Q: The target is an XRE family transcriptional regulator from Rhodanobacteraceae.

Target sequence: MKKPGRPPAPCDDEAARMQARATAALRESKLKKKALAEHIGRSPGAVGAALSAQPARNSDTLRDIFNYFFPPPEAVLTKHARDLALRAPETAVLLSAVFRDMADLLSGQEVLKPGTRGK

Starting nanobody, numbered sequentially like the target: EVQLVESGGGLVQAGGSLRLSCAASGFTIIGAAAYWYRQAPGKEREWVAAIFYPGITNYADSVKGRFTISRDNSKNTVYLQMNSLKPEDTAVYYCNVFRGGFGGGATDYWGQGTQVTVSS

Predicted complex (target, then binder):
């Protein structure tokens, strides 16, 4: 069955999807709004405003709420690397270099496209 | 290839236990939230349990105290321990992993489901 030809306008908004998912996560976790605000360094009022805004807004506070429950993997790895730097600085320096080398390789893929003869 | 594969379902007597597994391949569950849903014949799919990145968990009232969601990032796997099973727990159980990415990278992954049948 193909789409019915009538797109749902509010469901197409990424900010609205993110707001809905963050609101559900707060409810499902049963975390109090005040506790969430403390965890992300925002006021409870700011958390409330971000979750209730109509239309939903792509705000820094909404992003912080969303990423508290669903951080992207690179943010998790960065946090672990930072924690390691406090406990084992020499190992952290080596690991940081690994991540930098990985990022350079991914960026360099565009530089190494066919037609570049510098190599 | 991106996959979520549930396993561990089967037939069990009331009062028994099962452990469901949901193994991810082709993507990491690091940072993700994970969910279990179930669908009994003729009914709508219902949420069962959730686990979020900070380690916070919650459950539907009907399973609270009997089911435990957990995960092992090193095995890229999510689990549902189901104890004190009842005939009304009979359903196909689905794993869902939501990987974040504010700004357009967020992705839902779904498994194909595993049957759990609880006999009296």
């Amino acid at each position: 069955m193909k789409k019915p030809g009538r797109p749902p306008a509010p469901c197409d908004d990424e900010a609205a999807r993110m707001q809905a998912r963050a609101t559900a996560a707060l409810r499902e976790s049963k975390l109090k709004k005040k506790a969430l605000a403390e965890h992300i360094g925002r006021s409870p009022g700011a958390v409330g405003a971000a979750l209730s805004a109509q239309p939903a807004r792509n705000s820094d506070t909404l992003r912080d709420i969303f990423n508290y429950f669903f951080p992207p993997p690179e943010a998790v790895l960065t946090k672990h690397a930072r924690d390691l730097a406090l406990r084992a600085p020499e190992t952290a320096v080596l690991l940081s270099a690994v991540f930098r080398d990985m990022a350079d390789l991914l960026s360099g893929q565009e530089v190494l496209k066919p037609g570049t003869r510098g190599k | 290839e991106v996959q979520l594969v549930e396993s561990g379902g089967g037939l069990v007597q009331a009062g028994g236990s099962l452990r469901l597994s949901c193994a991810a391949s082709g993507f990491t569950i690091i940072g993700a939230a994970a969910y279990w849903y179930r669908q009994a014949p003729g009914k709508e799919r219902e949420w069962v349990a959730a686990i979020f990145y900070p380690g916070i968990t919650n459950y539907a009232d009907s399973v609270k105290g009997r089911f435990t969601i957990s995960r092992d990032n090193s095995k890229n796997t999510v689990y549902l321990q189901m104890n004190s099973l009842k005939p009304e727990d009979t359903a196909v159980y689905y794993c869902n992993v939501f990987r974040g990415g504010f700004g357009g990278g967020a992705t839902d992954y779904w498994g194909q489901g595993t049957q759990v049948t609880v006999s009296s």

A: Every structure and outcome here is computed, and none comes from a binding measurement.

Q: The first mutant is G31Y/A33V/F98P. The binder's G31 grazes target F69, F70, P71 and V76, A33 rests on F70, and F98 meets R21, F66 and F70. Is this a predicted downgrade from the start?

A: Yes, a large one, with no reliable placement on the target. Crowding or loss of the ring at 98 could be responsible, but the mutations cannot be separated.

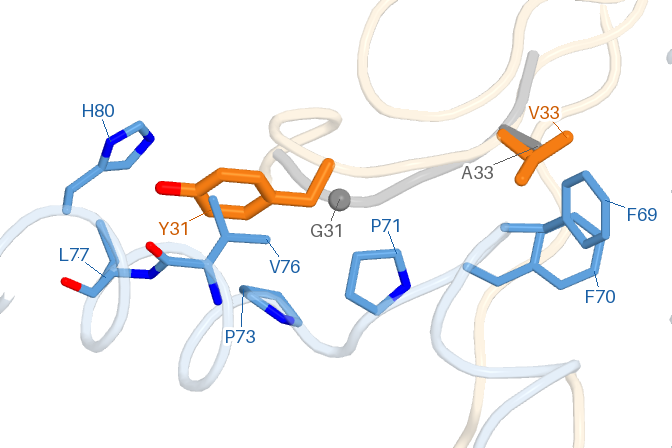
G31Y/A33V overlaid on the earlier pose near target F69, F70 and V76, with old side chains gray, new ones orange and target residues blue. Dashes in these pictures mark polar contacts in a single prediction; a bond that most other predictions lack is treated as absent in the text.

Q: G100R/G101E replaces CDR3 glycines that skim target F66 and F70, with G100 also near P72. Is it predicted to bind more tightly?

A: Yes, more tightly, and it becomes the working design. R100 lies along target F66, F70 and P72 and hydrogen-bonds to N67 and the F70 backbone, while E101 only brushes P73. The pose shifts: binder W47 reaches E28 and F102 reaches P73 and E74, while T28 and I30 lose their contacts and Y53 its backbone bond to F69. Arginine's long stem and polar tip plausibly explain the gain, though it is not tested alone.

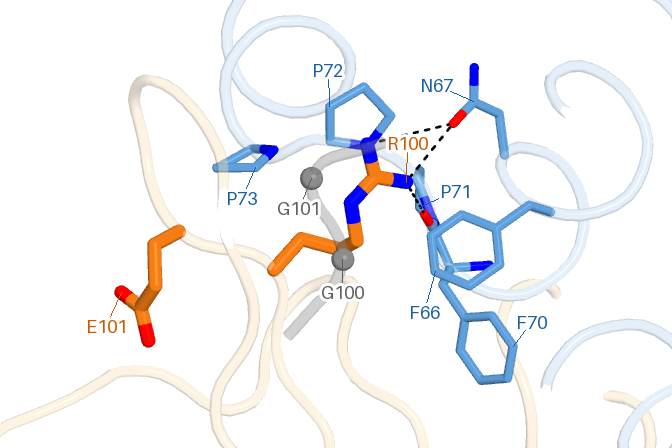
G100R/G101E beside target F66, N67, F70 and P72.

Q: In CDR2, Y53 touches target P71, and I56 touches L31 and Y68. Might Y53L/I56K be expected to bind more poorly?

A: Yes, far more poorly, and no dependable complex emerges. Losing a ring or putting charge beside a nonpolar patch could each hurt.

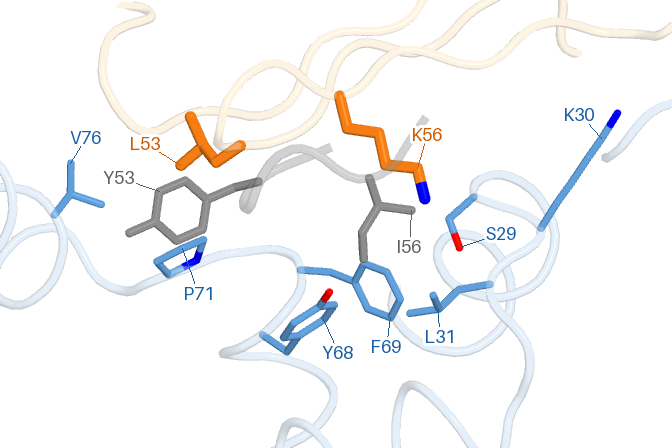
Y53L/I56K near target L31, Y68 and P71.

Q: Next is G31F/F52I/F98T. G31 is just within reach of target P71 and V76, F52 sits among A25, E28, S29, F69 and F70, and F98 meets R21, F66 and F70. Is the prediction tighter or looser?

A: Much looser, with an uncertain binding position. Two well-surrounded rings disappear as bulk arrives at 31, so the blame is unclear.

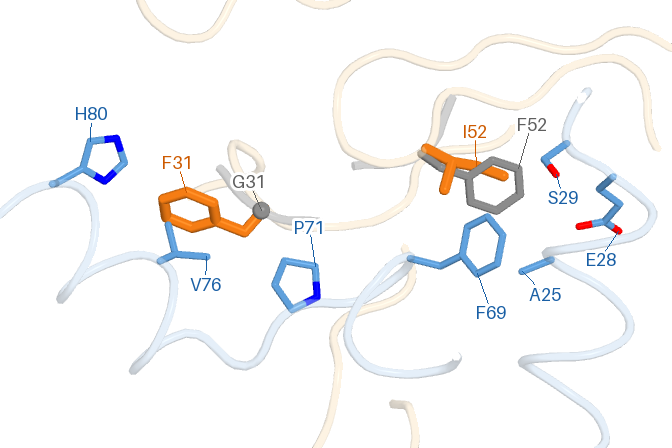
F52I/G31F overlaid on the earlier pose near target A25, F69 and V76.

Q: G31L changes only that glycine by target P71 and V76. Should it count as a predicted downgrade?

A: Yes, a plain one. L31 gains contact with target P73 and V76, but binder W47 loses E28. A side chain here may nudge the binder out of its preferred fit.

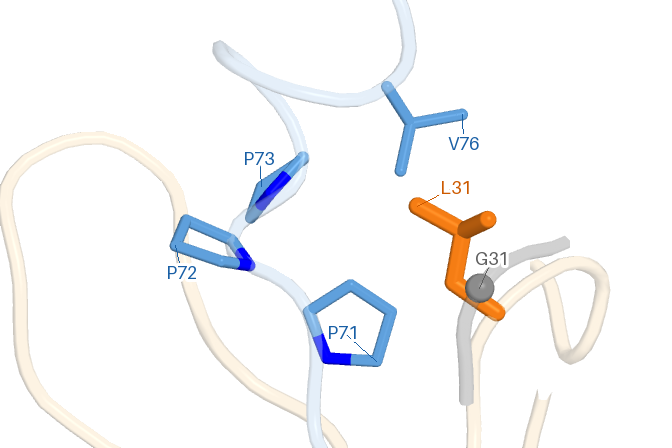
G31L beside target P73 and V76.

Q: F52V replaces the ring among target A25, E28, S29, F69 and F70. Does the modelled binding tighten?

A: No, it weakens greatly, and no convincing arrangement is found. Valine is probably too short to span the site, so being hydrophobic is not enough.

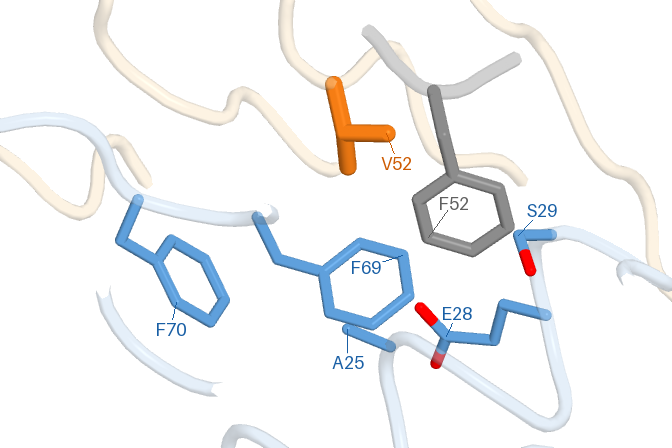
F52V with target A25, E28, S29, F69 and F70.

Q: R100 lies across target F66, F70 and P72, bonding to N67 and the F70 backbone. Might R100Y be expected to bind more poorly?

A: Yes, plainly so. Y100 instead touches target M18 and F66 and hydrogen-bonds to R63. The pose shifts, restoring the starting contacts of binder T28, I30 and Y53 but losing the newer ones of W47 and F102. Arginine seems to secure the more favorable arrangement.

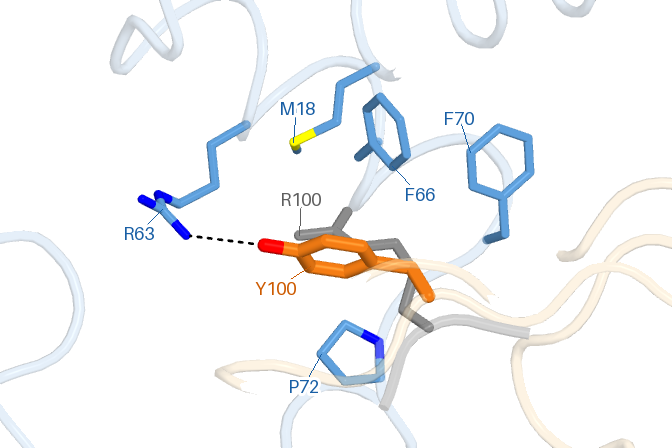
R100Y near target M18, R63 and F66, with the old binder overlaid on the new pose.

Q: I56 touches target L31 and Y68, T57 has no steady partner, and F102 touches P73, E74 and L77. Is I56Y/T57Y/F102Y a tighter or looser binder in the predictions?

A: Tighter, and it is the new working design. Y56 nestles against target S29, L31 and Y68 and hydrogen-bonds to H39 and Y68. Y57 hardly reaches the target, and Y102 contacts P73 and E74. Binder N58 trades its earlier E28 bond for a backbone-to-backbone one and also bonds to the R27 backbone. Y56 looks the likeliest contributor, combining a ring with a hydroxyl, but it is not isolated.

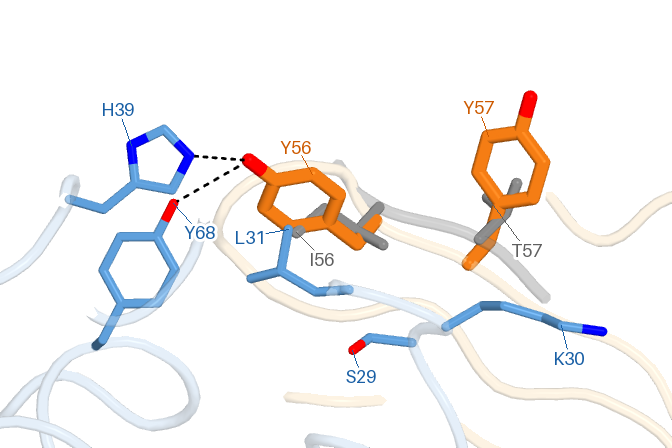
I56Y/T57Y near target S29, L31, H39 and Y68.

Q: P54 in CDR2 leans on target Y68. Is P54Q predicted to be a downgrade?

A: No, an upgrade, and it is carried forward. Q54 keeps that contact and adds a hydrogen bond to the Y68 backbone. The likely advantage is that glutamine can donate such a bond and proline cannot.

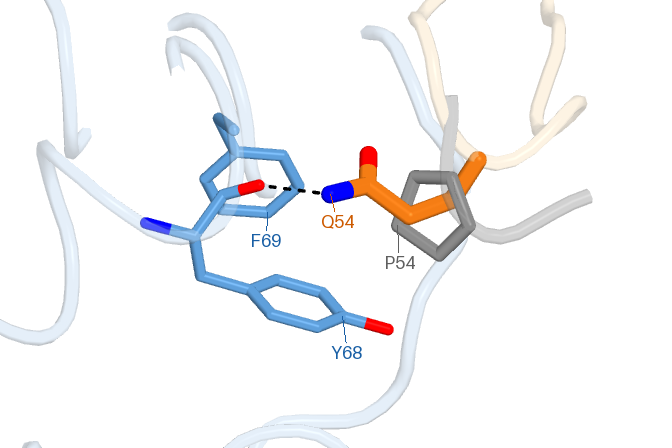
P54Q beside target Y68 and F69.

Q: Y102 now rests against target E74. Is Y102F expected to bind more tightly?

A: No, about as tightly, so Y102 stays. F102 touches target P73 and E74. The hydroxyl appears dispensable, which suggests the earlier triple mutant gained through 56 or 57.

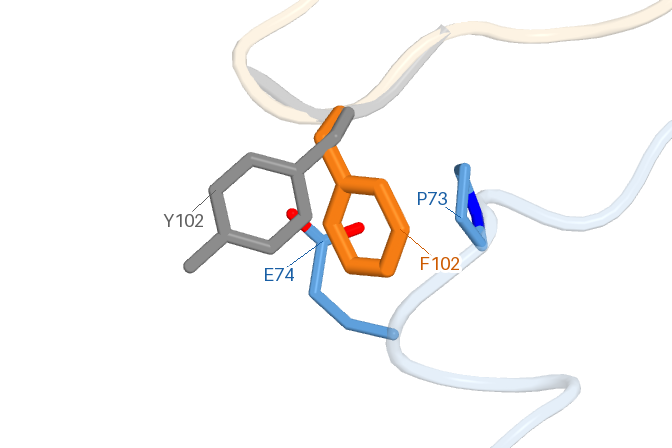
Y102F beside target P73 and E74.

Q: F98V/R100Y/Y102L changes the CDR3 residues on target R21, F66 and F70, on N67 and the F70 to P72 loop, and on E74, respectively. Might poorer binding be expected?

A: Yes, far poorer, and the binder has no well-defined position. R100Y was already unfavorable alone, and shrinking the aromatic residues may add to the cost.

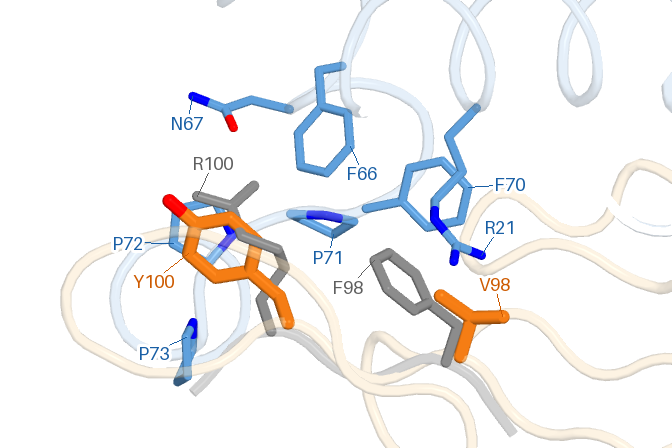
R100Y/F98V near target R21, F66, N67 and F70.

Q: F98Q replaces just the ring against target R21, F66 and F70. Is modelled binding tighter or looser?

A: Much looser. Q98 hydrogen-bonds to target R21 but no longer lies against F66 and F70. Binder F52 also loses F70, N58 loses S29 and R100 loses P71. A polar bond apparently cannot replace an aromatic contact that supports the wider interface.

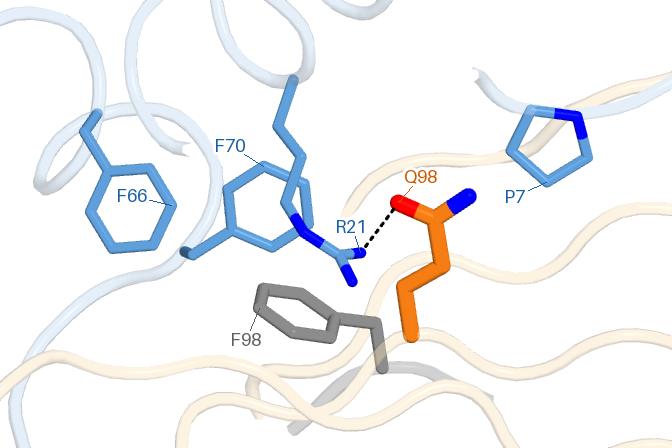
F98Q with target R21, F66 and F70.

Q: Consider I30R/F98Y/R100V. I30 grazes target V76 and H80, F98 meets R21, F66 and F70, and R100 bonds to N67 and the F70 backbone. Is this a predicted downgrade?

A: Yes, a plain one. R30 settles against target V76 and H80, and Y98 keeps the ring's contacts. V100 touches F66, F70, P72 and P73 but cannot make arginine's hydrogen bonds, and binder Y53 loses a bond it had acquired to H80. Those missing bonds may explain the decline.

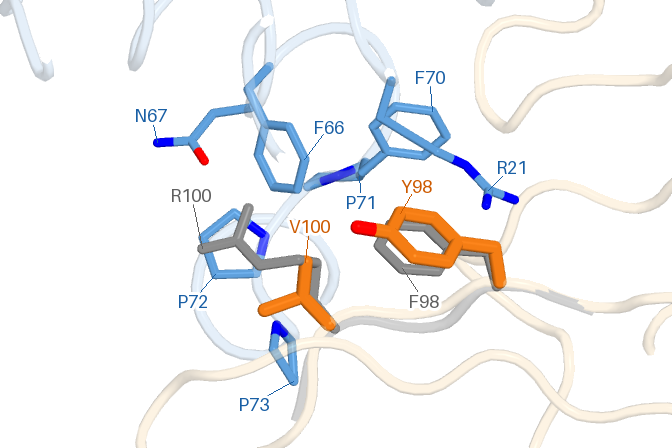
R100V/F98Y near target R21, F66, N67 and F70.

Q: Y35 skims target R21, E28 and F70, Y56 bonds to H39 and Y68, and R100 bonds to N67 and the F70 backbone. Is Y35L/Y56N/R100L predicted to bind more tightly?

A: No, far less tightly, with no trustworthy docking. Well-connected side chains vanish from both CDR2 and CDR3, and their separate costs are unknown.

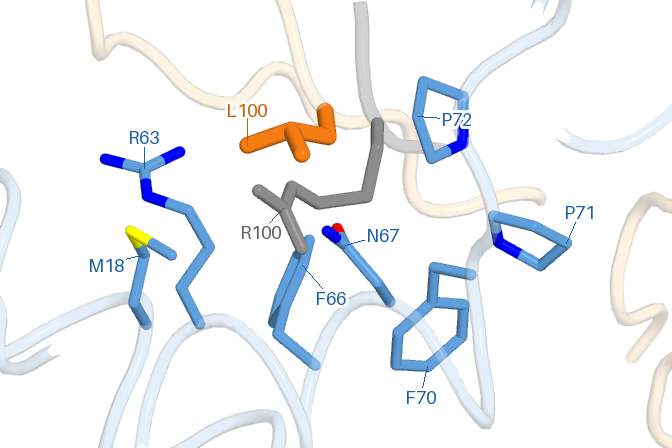
R100L near target F66, N67 and F70.

Q: F98Y alone adds a hydroxyl to the ring against target R21, F66 and F70. Might it be expected to bind more poorly?

A: No, binding should be similar, and F98 stays. Y98 keeps the same partners, so the ring seems to be what matters. This points to I30R or R100V as the trouble in I30R/F98Y/R100V.

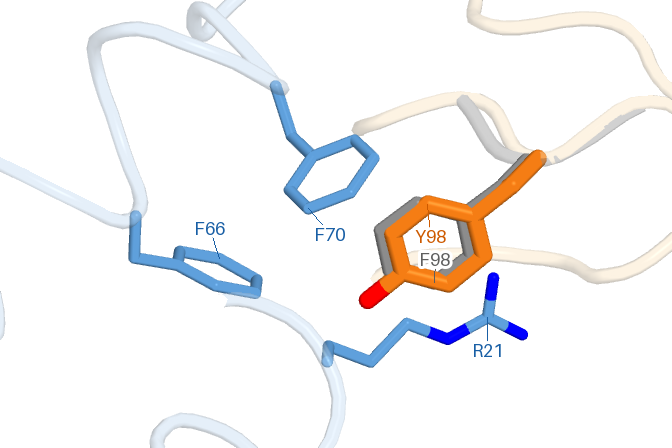
F98Y with target R21, F66 and F70.

Q: Q54 touches target Y68 and bonds to its backbone. Is Q54R tighter or looser in the predictions?

A: Neither, so Q54 remains. R54 makes the same contact and bond, suggesting that a flexible donor matters more than charge.

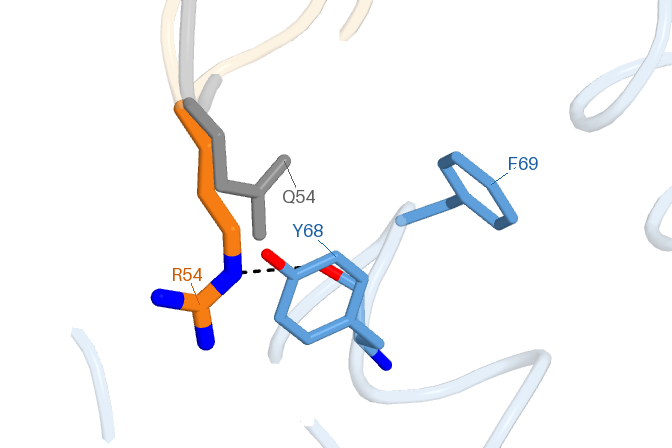
Q54R beside target Y68 and F69.

Q: F52Y/Q54P/R100G alters the ring among target A25, E28, S29, F69 and F70, plus the side chains bonded to Y68 and to N67 and F70. Is a downgrade predicted?

A: Yes, a large one. Y52 hydrogen-bonds to target E28 but loses S29, P54 keeps only its contact with Y68, and G100 scarcely engages. The pose shifts, breaking binder Y53's bond to H80 and N58's bonds to R27 and E28. Undoing earlier gains could explain this, so F52Y cannot be judged separately.

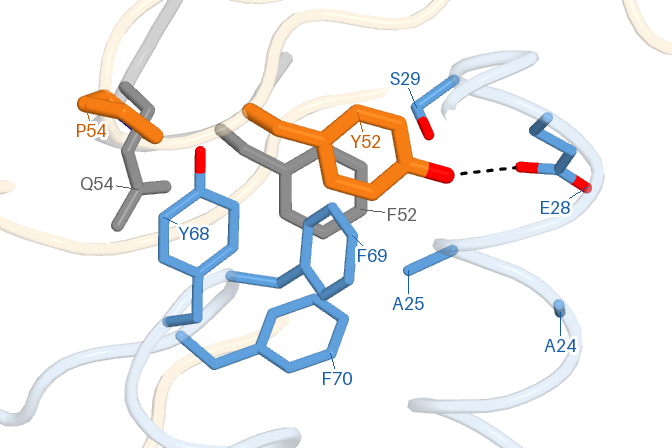
F52Y/Q54P near target E28, Y68 and F69.

Q: G31 brushes target P71 and V76, Y53 lies on P71, V76 and K79 and bonds to H80, and Y57 skims E28 to K30. Is G31I/Y53R/Y57K expected to bind more tightly?

A: No, far less tightly. I31 touches target V76, R53 keeps P71 and V76 but loses K79 and H80, and K57 stays peripheral. Binder Y102 gains L77 while N58 loses S29. Bulk at 31, the lost tyrosine bond or positive charge near target lysines could each contribute.

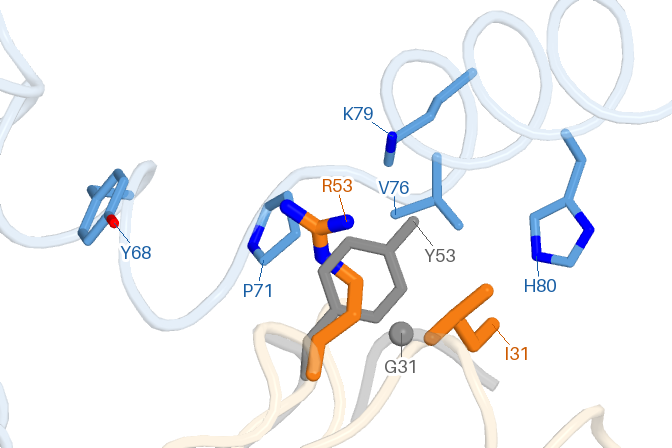
Y53R/G31I near target P71, V76, K79 and H80.

Q: Which design is best overall?

A: The one carrying P54Q/I56Y/T57Y/G100R/G101E/F102Y. It is predicted to bind far better than the start, with a confidently modelled interface.

Final sequence: EVQLVESGGGLVQAGGSLRLSCAASGFTIIGAAAYWYRQAPGKEREWVAAIFYQGYYNYADSVKGRFTISRDNSKNTVYLQMNSLKPEDTAVYYCNVFRREYGGGATDYWGQGTQVTVSS

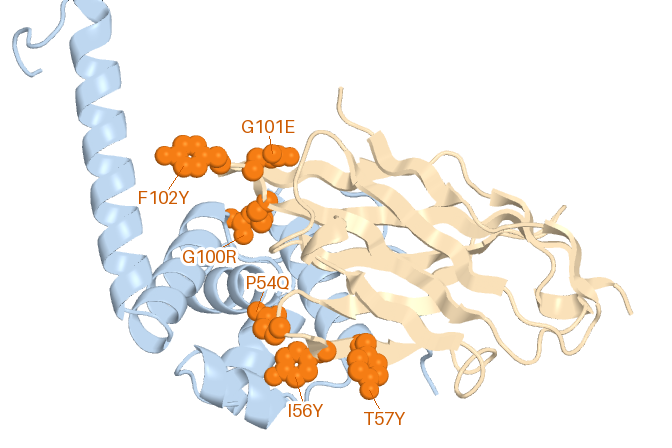
The final complex, with the target pale blue, the binder pale orange and side chains that differ from the start as orange spheres.

Q: What does this target want from a binder?

A: The predictions favor aromatic rings around target F70: phenylalanine at binder 52, also reaching A25 and F69, and phenylalanine or tyrosine at 98, against R21 and F66. They favor arginine at 100, bonding to target N67 and the F70 backbone, and glutamine or arginine at 54, bonding to the Y68 backbone.

Tyrosine at binder 56, by target H39 and Y68, and at 53, by H80, also looks useful, though neither is tested alone. Either phenylalanine or tyrosine serves at 102. Binder A33 on F70, W47 on E28, N58 on the R27 and E28 backbone, and the D108 salt bridge to R21 complete the modelled interface.

The predictions argue against shrinking 52, giving up the ring at 98, replacing R100 or adding bulk at 31. A new contact is a poor trade when it displaces the ones that hold the binder in place.